The starting design is a 94-residue minibinder that rests one strand and two helices against a peptidase A2 domain-containing protein from Gemmata.

Target: MPYVSGALTDGWAIVDVRVAVSDRRRVLLERNGFPVPAPVFVRALLDTGASISGFAPRVFRALDLAPVSTLEVVTPSTPAHAPHASDIYDVSLALVANGSAHPLADMRVMAADCWHADEGLEALLGVDVLSRCFFQLLGPERQFVCAF

Starting binder: MKKSARKVNASFSKEGAKFGSLLERWEKAAAKQGLTLEFQEIDGGVAVYVEDSNGNELELDVAYDDLAEIYSDADEDIKELKSIFATELRKQNQ

Predicted starting complex, target first:
Amino acid sequence: MPYVSGALTDGWAIVDVRVAVSDRRRVLLERNGFPVPAPVFVRALLDTGASISGFAPRVFRALDLAPVSTLEVVTPSTPAHAPHASDIYDVSLALVANGSAHPLADMRVMAADCWHADEGLEALLGVDVLSRCFFQLLGPERQFVCAF
Amino acid sequence: MKKSARKVNASFSKEGAKFGSLLERWEKAAAKQGLTLEFQEIDGGVAVYVEDSNGNELELDVAYDDLAEIYSDADEDIKELKSIFATELRKQNQ
């Protein structure tokens, strides 16, 4: 069972993620002689409070992806009478451990614009990812472990 | 010659005919997404001709091995086909 562990950054568990086109998309692109975009590597916050994982829009542009659907959500920053519409993308996610990417699954993720660029974070991994992991927050040691 | 999914058993090889039911489900799922599919057997697979209501068309070749191993949920399979169709159409209009 691969795992990533590390020190918490101001209480945050941060991991490296590889984002690629979905496996279904990759095999079709290869078969038909279309270019397969290179995977994108981003730093992500592990967030048990998020239901759906999200990525900076530049990730989807780099993968040459169109949204597959739109999800209307109400966030703390949006009024309830005007829900925020978030574009949804199909991607293949992998967690990076010891310099190697370990595929998790093809997943539906959303575009999200509000990242803390000063921490270099471009992604947020929610329960959709974390439900596939053994995630431990070792607060007194200021450490975390995420096994997958 | 392009064929509807209904004609796959009559015109495809024995290997290709095994996928007639899946291709019928693809055709139905595609219709829910506003897409018309037609099929032509090719060496080792199926050429899938995807057309939208505006007359835009794209051919996507799919190997039999992939139909057997990867493409097992027609609704999800067609969402991916639609996504590739939209991306490639966007490139043609640039």
């Amino acid at each position: 069972m691969p795992y990533v562990s590390g020190a918490l950054t101001d209480g945050w568990a941060i991991v490296d993620v590889r984002v690629a086109v979905s496996d279904r998309r990759r095999v079709l692109l290869e078969r038909n002689g279309f270019p397969v975009p290179a995977p994108v590597f981003v730093r992500a916050l592990l967030d048990t409070g998020a239901s759906i994982s999200g990525f900076a829009p530049r990730v989807f542009r780099a993968l040459d992806l169109a949204p597959v659907s739109t999800l209307e959500v109400v966030t703390p920053s949006t009024p309830a009478h005007a829900p925020h519409a978030s574009d949804i993308y199909d991607v293949s996610l992998a967690l990076v451990a010891n310099g190697s990417a370990h595929p998790l699954a093809d997943m539906r993720v959303m575009a999200a614009d509000c990242w803390h660029a000063d921490e270099g974070l471009e992604a947020l991994l929610g329960v959709d990812v974390l439900s596939r992991c053994f995630f431990q927050l070792l607060g007194p040691e200021r450490q975390f472990v995420c096994a997958f | 010659m392009k064929k509807s999914a209904r004609k796959v058993n009559a015109s495809f090889s024995k290997e290709g005919a095994k996928f007639g039911s899946l291709l019928e489900r693809w055709e139905k799922a595609a219709a829910k997404q506003g897409l018309t599919l037609e099929f032509q057997e090719i060496d080792g697979g199926v050429a899938v001709y995807v057309e939208d209501s505006n007359g835009n068309e794209l051919e996507l070749d799919v190997a039999y091995d992939d139909l057997a191993e990867i493409y097992s949920d027609a609704d999800e399979d067609i969402k991916e086909l639609k996504s590739i169709f939209a991306t490639e159409l966007r490139k043609q209009n640039q």

Every structure here is a computer prediction, and the binding outcomes are computed from those structures rather than measured.

The binder's third strand lies beside the target's Asn32 and Phe34, while its third helix meets the target's Arg24 and Val27. Its fourth helix reaches the target's Arg24, Arg25, Leu28, Asp64 and Arg108, among others. Each round mutates the running best, which at first is this design.

Under p.Asp77Glu, binding to the target is predicted to be worse. Asp77, in the binder's fourth helix, forms a salt bridge with the target's Arg24, and with glutamate there the binder has no reliable placement. The charge is unchanged, so the extra methylene may put the carboxylate in a less useful spot.

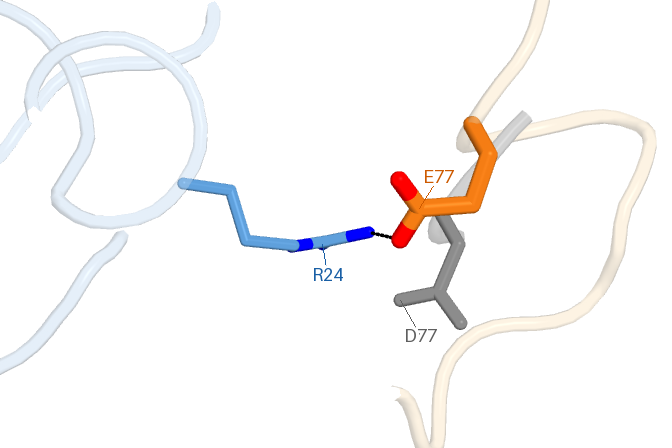
p.Asp77Glu beside the target's Arg24, with the old side chain in gray, the new one in orange and the target's residues in blue. Each close-up shows one of several predicted models, with close polar atoms joined by dashes; only those that persist from model to model count as bonds in the text.

The predicted effect of p.Leu60Gln on binding, judged against the running best, is a large reduction. Leu60 sits on the binder's third strand and presses against the target's Phe34. The glutamine variant finds no convincing fit. An aromatic ring is a natural partner for leucine, whereas a polar amide probably pays too much to shed its water there.

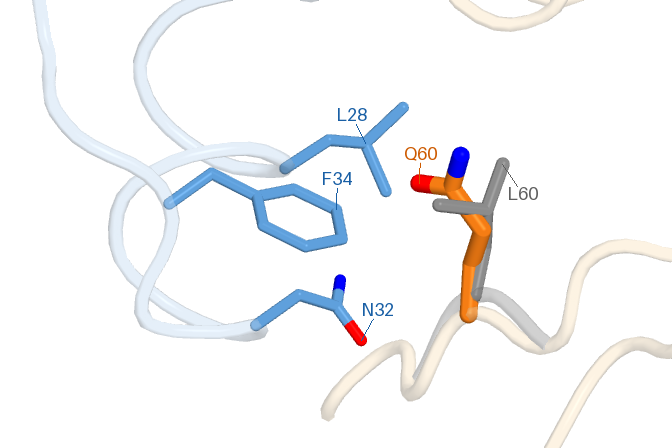
p.Leu60Gln, laid onto the earlier pose, near the target's Leu28, Asn32 and Phe34.

Round three tries p.Arg90Lys. Predicted verdict: about neutral. Arg90, in the binder's fourth helix, only grazes the target's Asp64, Leu65 and Ala66. Lysine makes no lasting contact, and the binder's Thr87 stops leaning on the target's Asp64. These peripheral contacts seem to count for little, and the starting design stays.

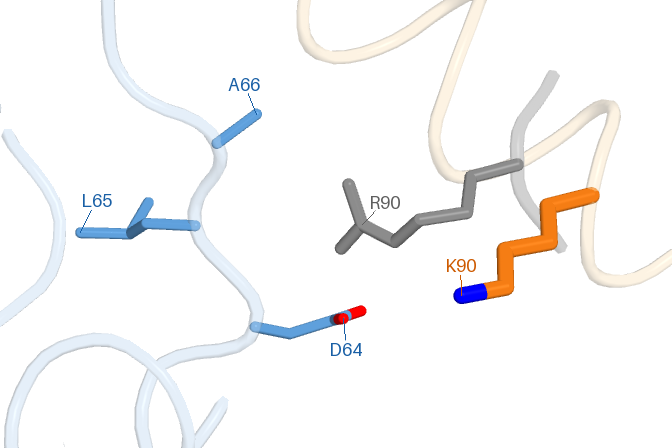
p.Arg90Lys near the target's Asp64, Leu65 and Ala66.

With p.Glu80Ser and p.Ile84Glu together, predicted affinity sinks far below the running best. Both positions are in the binder's fourth helix. Glu80 hydrogen-bonds to the target's Ser22, lies against Arg24 and Arg25, and forms a salt bridge with the latter. Ile84 nestles against the target's Arg25 and Leu28. The variant has no dependable pose. Shortening the acid and putting a charge beside a leucine could both hurt, and this round cannot separate them.

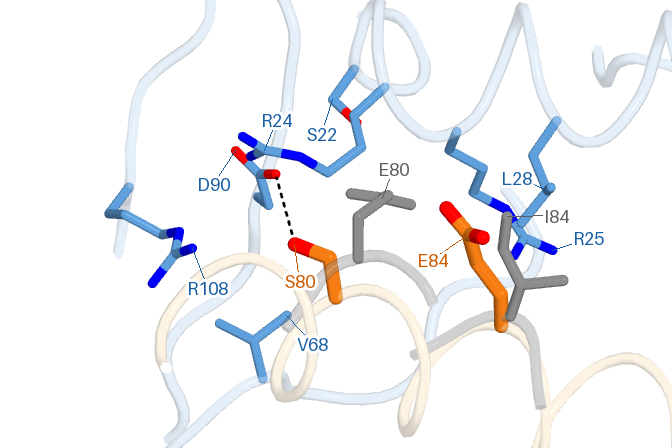
p.Glu80Ser and p.Ile84Glu, with target residues including Ser22, Arg24, Arg25 and Leu28.

Under p.Leu60Gln plus p.Asp61Asn, modelled binding is far worse. Next to the Leu60 contact with the target's Phe34, the binder's Asp61 makes a backbone hydrogen bond with the target's Asn32. Again no clear pose emerges. The glutamine does this much damage alone, so all we learn about asparagine at 61 is that it offers no rescue.

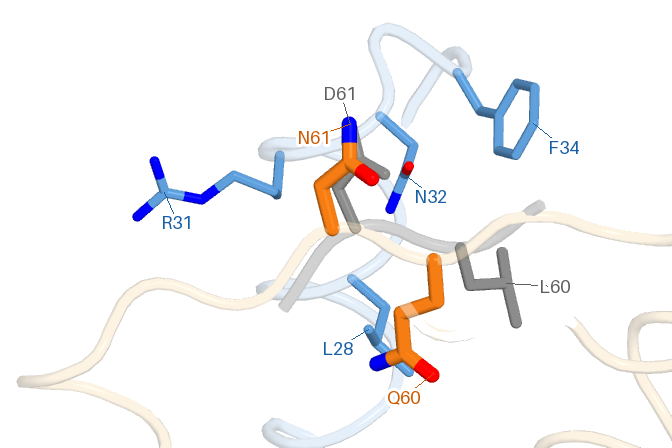
p.Leu60Gln and p.Asp61Asn, laid onto the earlier pose, near the target's Leu28, Arg31, Asn32 and Phe34.

The computed effect of p.Trp26Phe with p.Ile70Asp is a large reduction in binding. Trp26, in the binder's second helix, has no regular contact with the target. Ile70, in the third helix, rests on the target's Arg24 and Val27. The double mutant cannot be placed with confidence. One mutation shrinks an aromatic away from the interface and the other puts a charge within it, leaving the cause open.

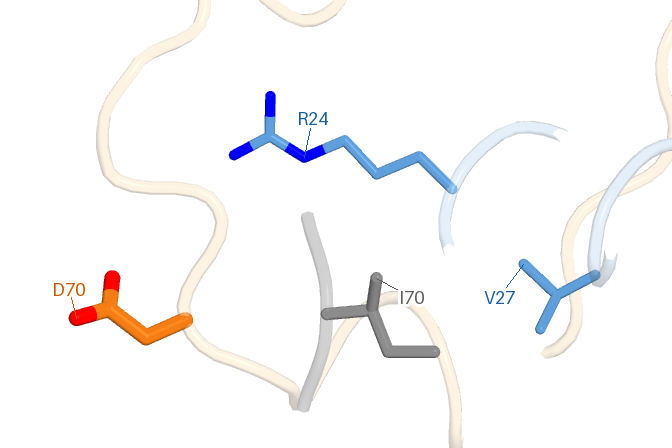
p.Ile70Asp, laid onto the earlier pose, beside the target's Arg24 and Val27.

Next come p.Asp66Met and p.Ser83Tyr. Predicted verdict: a heavy loss. The binder's Asp66, in the third helix, touches the target's Val27, and its Ser83, in the fourth, hydrogen-bonds to the target's Arg25. The variant's placement is uncertain. Tyrosine may be too bulky for the serine's spot, or the acid may be missed on this arginine-rich surface.

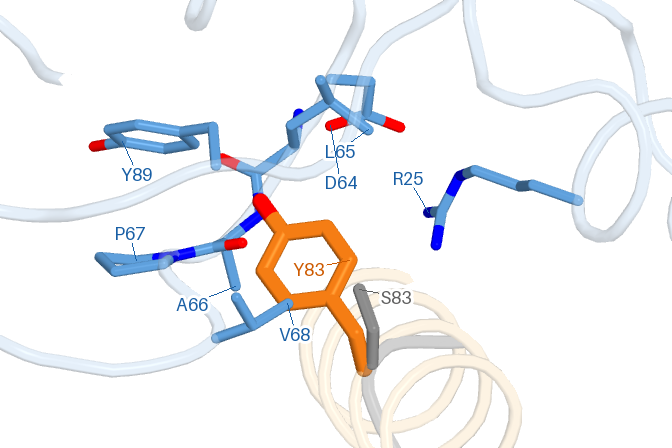
p.Ser83Tyr, laid onto the earlier pose, with target residues including Arg25, Asp64 and Val68.

The variant carrying p.Glu80Ser and p.Lys91Trp probably falls below the running best in affinity. Ser80 only brushes the target's Arg24, Arg25 and Asp90, giving up the glutamate's hydrogen bond and salt bridge. Farther along the binder's fourth helix, Lys91 pairs with the target's Asp64, which tryptophan scarcely reaches. Either lost charge pair could explain the drop. Since this variant keeps a pose despite Ser80, p.Ile84Glu looks a likely contributor to the steeper fall in round four.

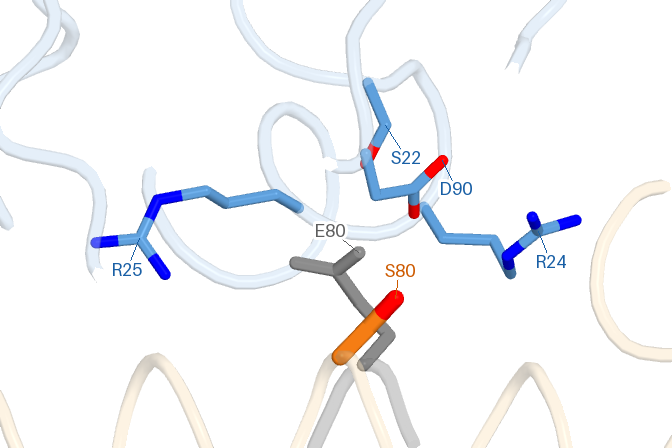
p.Glu80Ser near the target's Ser22, Arg24, Arg25 and Asp90.

Under p.Glu76Arg and p.Glu80Arg, binding is expected to be far worse. Glu76, in the binder's fourth helix, has a salt bridge with the target's Arg108 and a backbone hydrogen bond with Arg24, while Glu80 pairs with the target's Arg25. Reversing both charges leaves no credible complex, plausibly because the new arginines face the target's own.

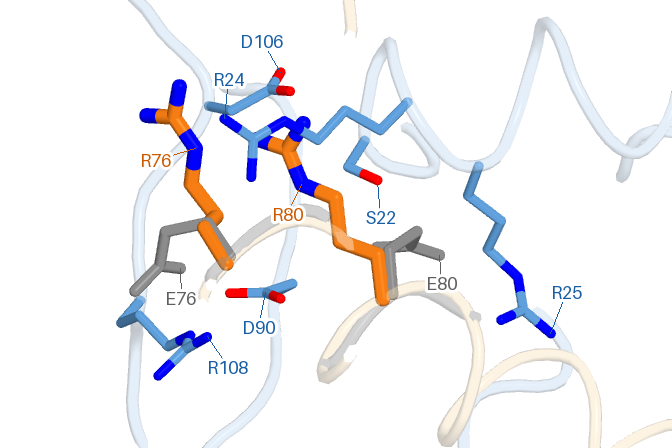
p.Glu76Arg and p.Glu80Arg, laid onto the earlier pose, with target residues including Arg24, Arg25 and Arg108.

The predicted effect of p.Tyr71Lys with p.Glu88Phe is a reduction in binding. Tyr71, in a binder loop, lies against the target's Arg24 and hydrogen-bonds to its backbone, and lysine does neither. In the fourth helix, Phe88 touches the target's Phe34, as the glutamate does. Elsewhere the binder's Leu58, Leu60 and Lys79 pick up the target's Phe34, Asn32 and Val68 respectively, while its Ile70 lets go of Val27 and its Glu80 no longer rests on Arg24. The weakened hold on that arginine may matter most, though the two mutations are not separated here.

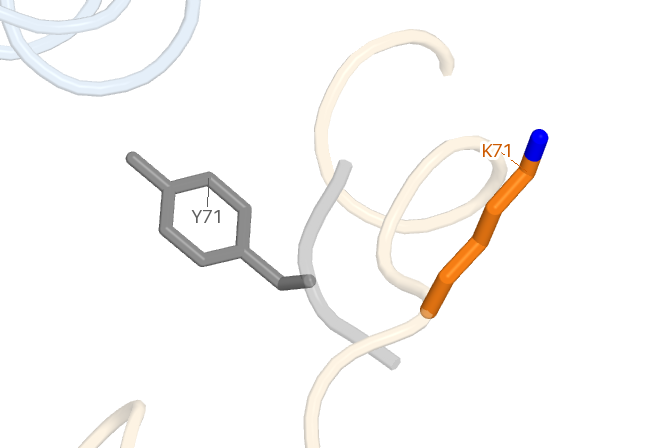
p.Tyr71Lys, with the old binder laid onto the new pose and no target residue close enough to be drawn.

Round eleven tries p.Asp61Pro and p.Lys79Arg. Predicted verdict: a large loss. The binder's Asp61 has its backbone hydrogen bond with the target's Asn32, and its Lys79, in the fourth helix, sits near the like-charged Arg108 of the target. No trustworthy pose remains. Proline lacks a backbone NH and fits poorly in strands, while arginine keeps the possible repulsion, so either could contribute.

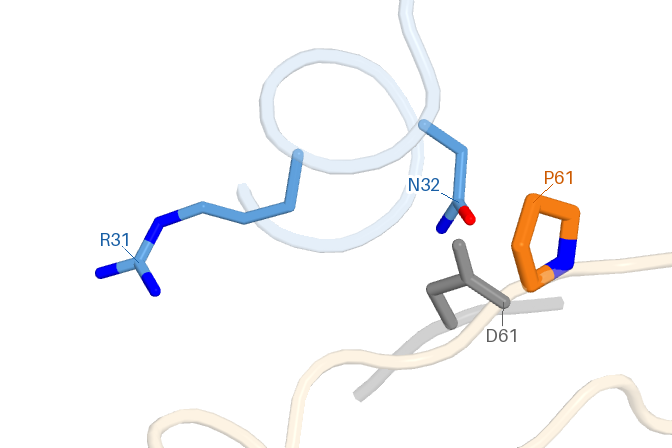
p.Asp61Pro beside the target's Arg31 and Asn32.

The p.Leu60Asn variant's affinity probably drops far below the running best. Like glutamine, asparagine replaces the leucine facing the target's Phe34 and leaves the binder without a settled position. Two amides of different lengths giving the same result suggests that this spot needs a nonpolar side chain.

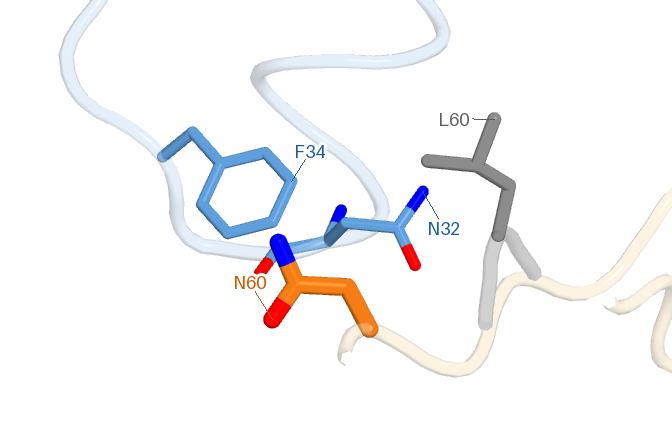
p.Leu60Asn, laid onto the earlier pose, near the target's Asn32 and Phe34.

Under p.Ile70Asp alone, predicted binding is far better, and this variant becomes the running best. The aspartate gives up isoleucine's contact with the target's Val27, but stays against Arg24 and adds a backbone hydrogen bond with it. The binder's Leu58 reaches the target's Phe34, and its Lys79 is no longer close to Arg108. Its Tyr71 loses the hydrogen bond to Arg24, and its Glu80 stops resting on that residue.

An acid plausibly suits this positive neighborhood, although it forms no salt bridge. The result also points to p.Trp26Phe as the trouble in round six, perhaps through an effect on the binder's own fold.

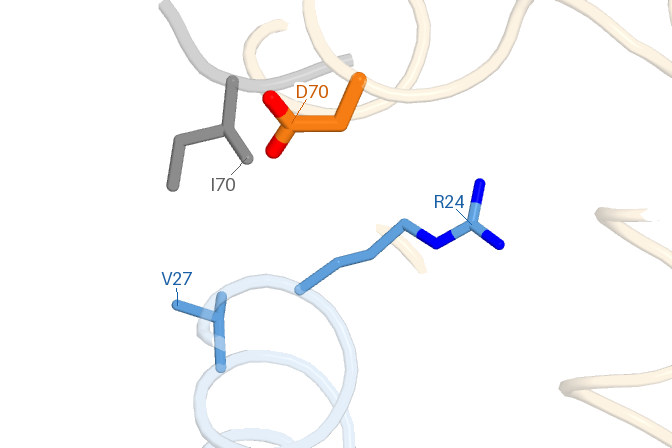
p.Ile70Asp beside the target's Arg24 and Val27.

The computed effect of p.Tyr71Lys, judged against the new running best, is a large reduction in binding. The tyrosine lies against the target's Arg24, whereas lysine makes no sustained contact. The binder's neighboring Asp70 also loses both its hydrogen bond and its packing with Arg24, and a new contact between its Lys79 and the target's Val68 does not compensate. An aromatic ring can shelter an arginine that lysine would repel, which also fits round ten.

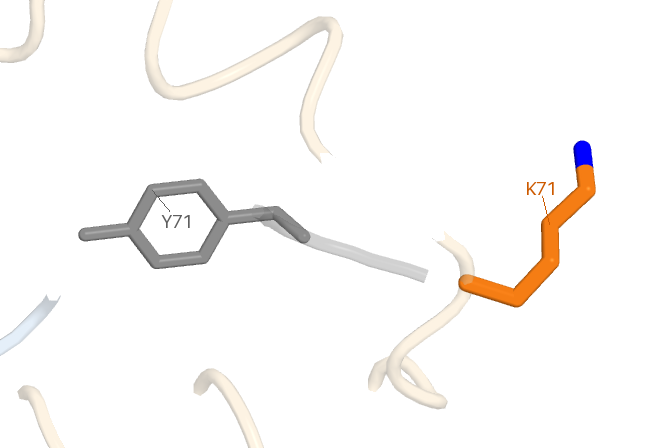
p.Tyr71Lys, with the old binder laid onto the new pose and no target residue near enough to appear.

Next come p.Val62Tyr and p.Ser72Ala. Predicted verdict: a gain, and both carry forward. Val62, on the binder's third strand, hardly reaches the target's Leu28, while the larger tyrosine sits against it. Loop position 72 makes no steady contact as serine or alanine. The binder's Leu60 adds a contact with the target's Asn32, its Ser83 hydrogen-bonds to the backbone of the target's Asp64, and its Glu80 moves its salt bridge from Arg25 to Arg24. Better coverage of Leu28 is a plausible explanation, but neither mutation is tested alone.

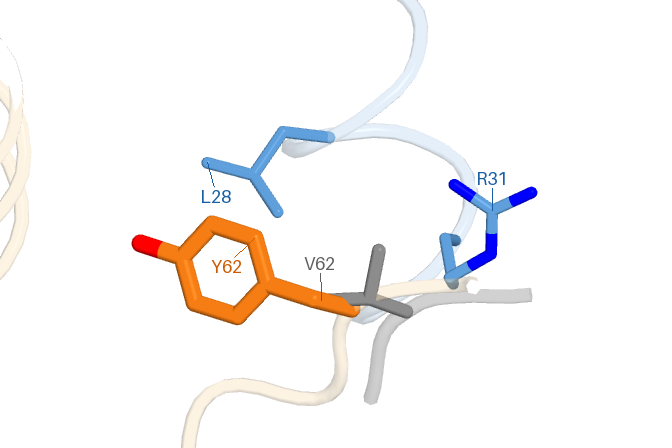
p.Val62Tyr near the target's Leu28 and Arg31.

The p.Ala74Asn variant's affinity probably slips below the running best. Position 74, in the binder's fourth helix, has no stable target contact with either side chain. Even so, the binder's Asp70 loses its hold on the target's Arg24, and its Leu60 leaves the target's Asn32. Direct contacts do not explain this, though asparagine favors helices less than alanine and may shift the nearby structure.

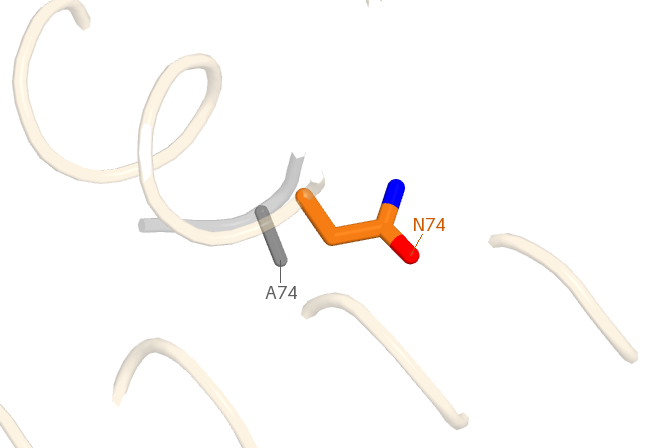
p.Ala74Asn, with no target residue close enough to be drawn.

The best design overall is the one from round fifteen, carrying p.Val62Tyr, p.Ile70Asp and p.Ser72Ala. It has a confidently modelled interface and is predicted to bind far better than the start.

Final binder: MKKSARKVNASFSKEGAKFGSLLERWEKAAAKQGLTLEFQEIDGGVAVYVEDSNGNELELDYAYDDLAEDYADADEDIKELKSIFATELRKQNQ

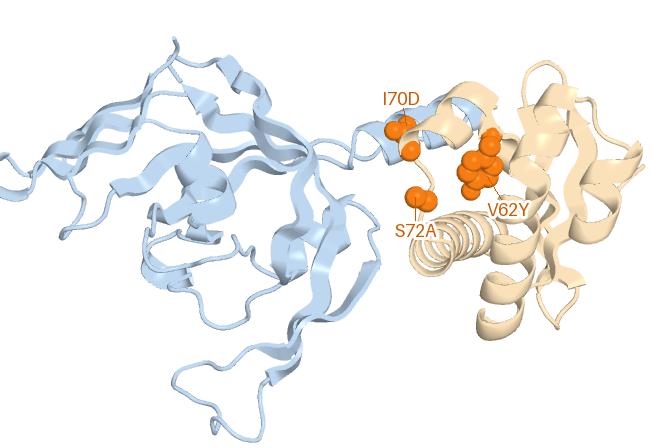
The whole final complex, with the target in pale blue, the binder in pale orange and the side chains that differ from the start as orange spheres.

For this target, the predictions favor a binder that surrounds Arg24 with acids and an aromatic ring. Here those are the binder's Asp70, Tyr71, Asp77 and Glu80, with the shorter acid preferred at 77. The binder's Asp66 and Glu76 pair with the target's Arg31 and Arg108, and its small Ser83 hydrogen-bonds to the target's Arg25 and Asp64, though these positions are never tested singly.

They also favor nonpolar cover for the target's Leu28 and Phe34, supplied by the binder's Leu58, Leu60, Tyr62 and Ile84, along with a strand backbone at 61 that can hydrogen-bond to the target's Asn32. The clearest things to avoid are polar amides at binder position 60 and lysine at 71, and probably arginines at 76 and 80 or a charge at 84. Even away from the interface, the predictions favor keeping the binder's Trp26 and Ala74.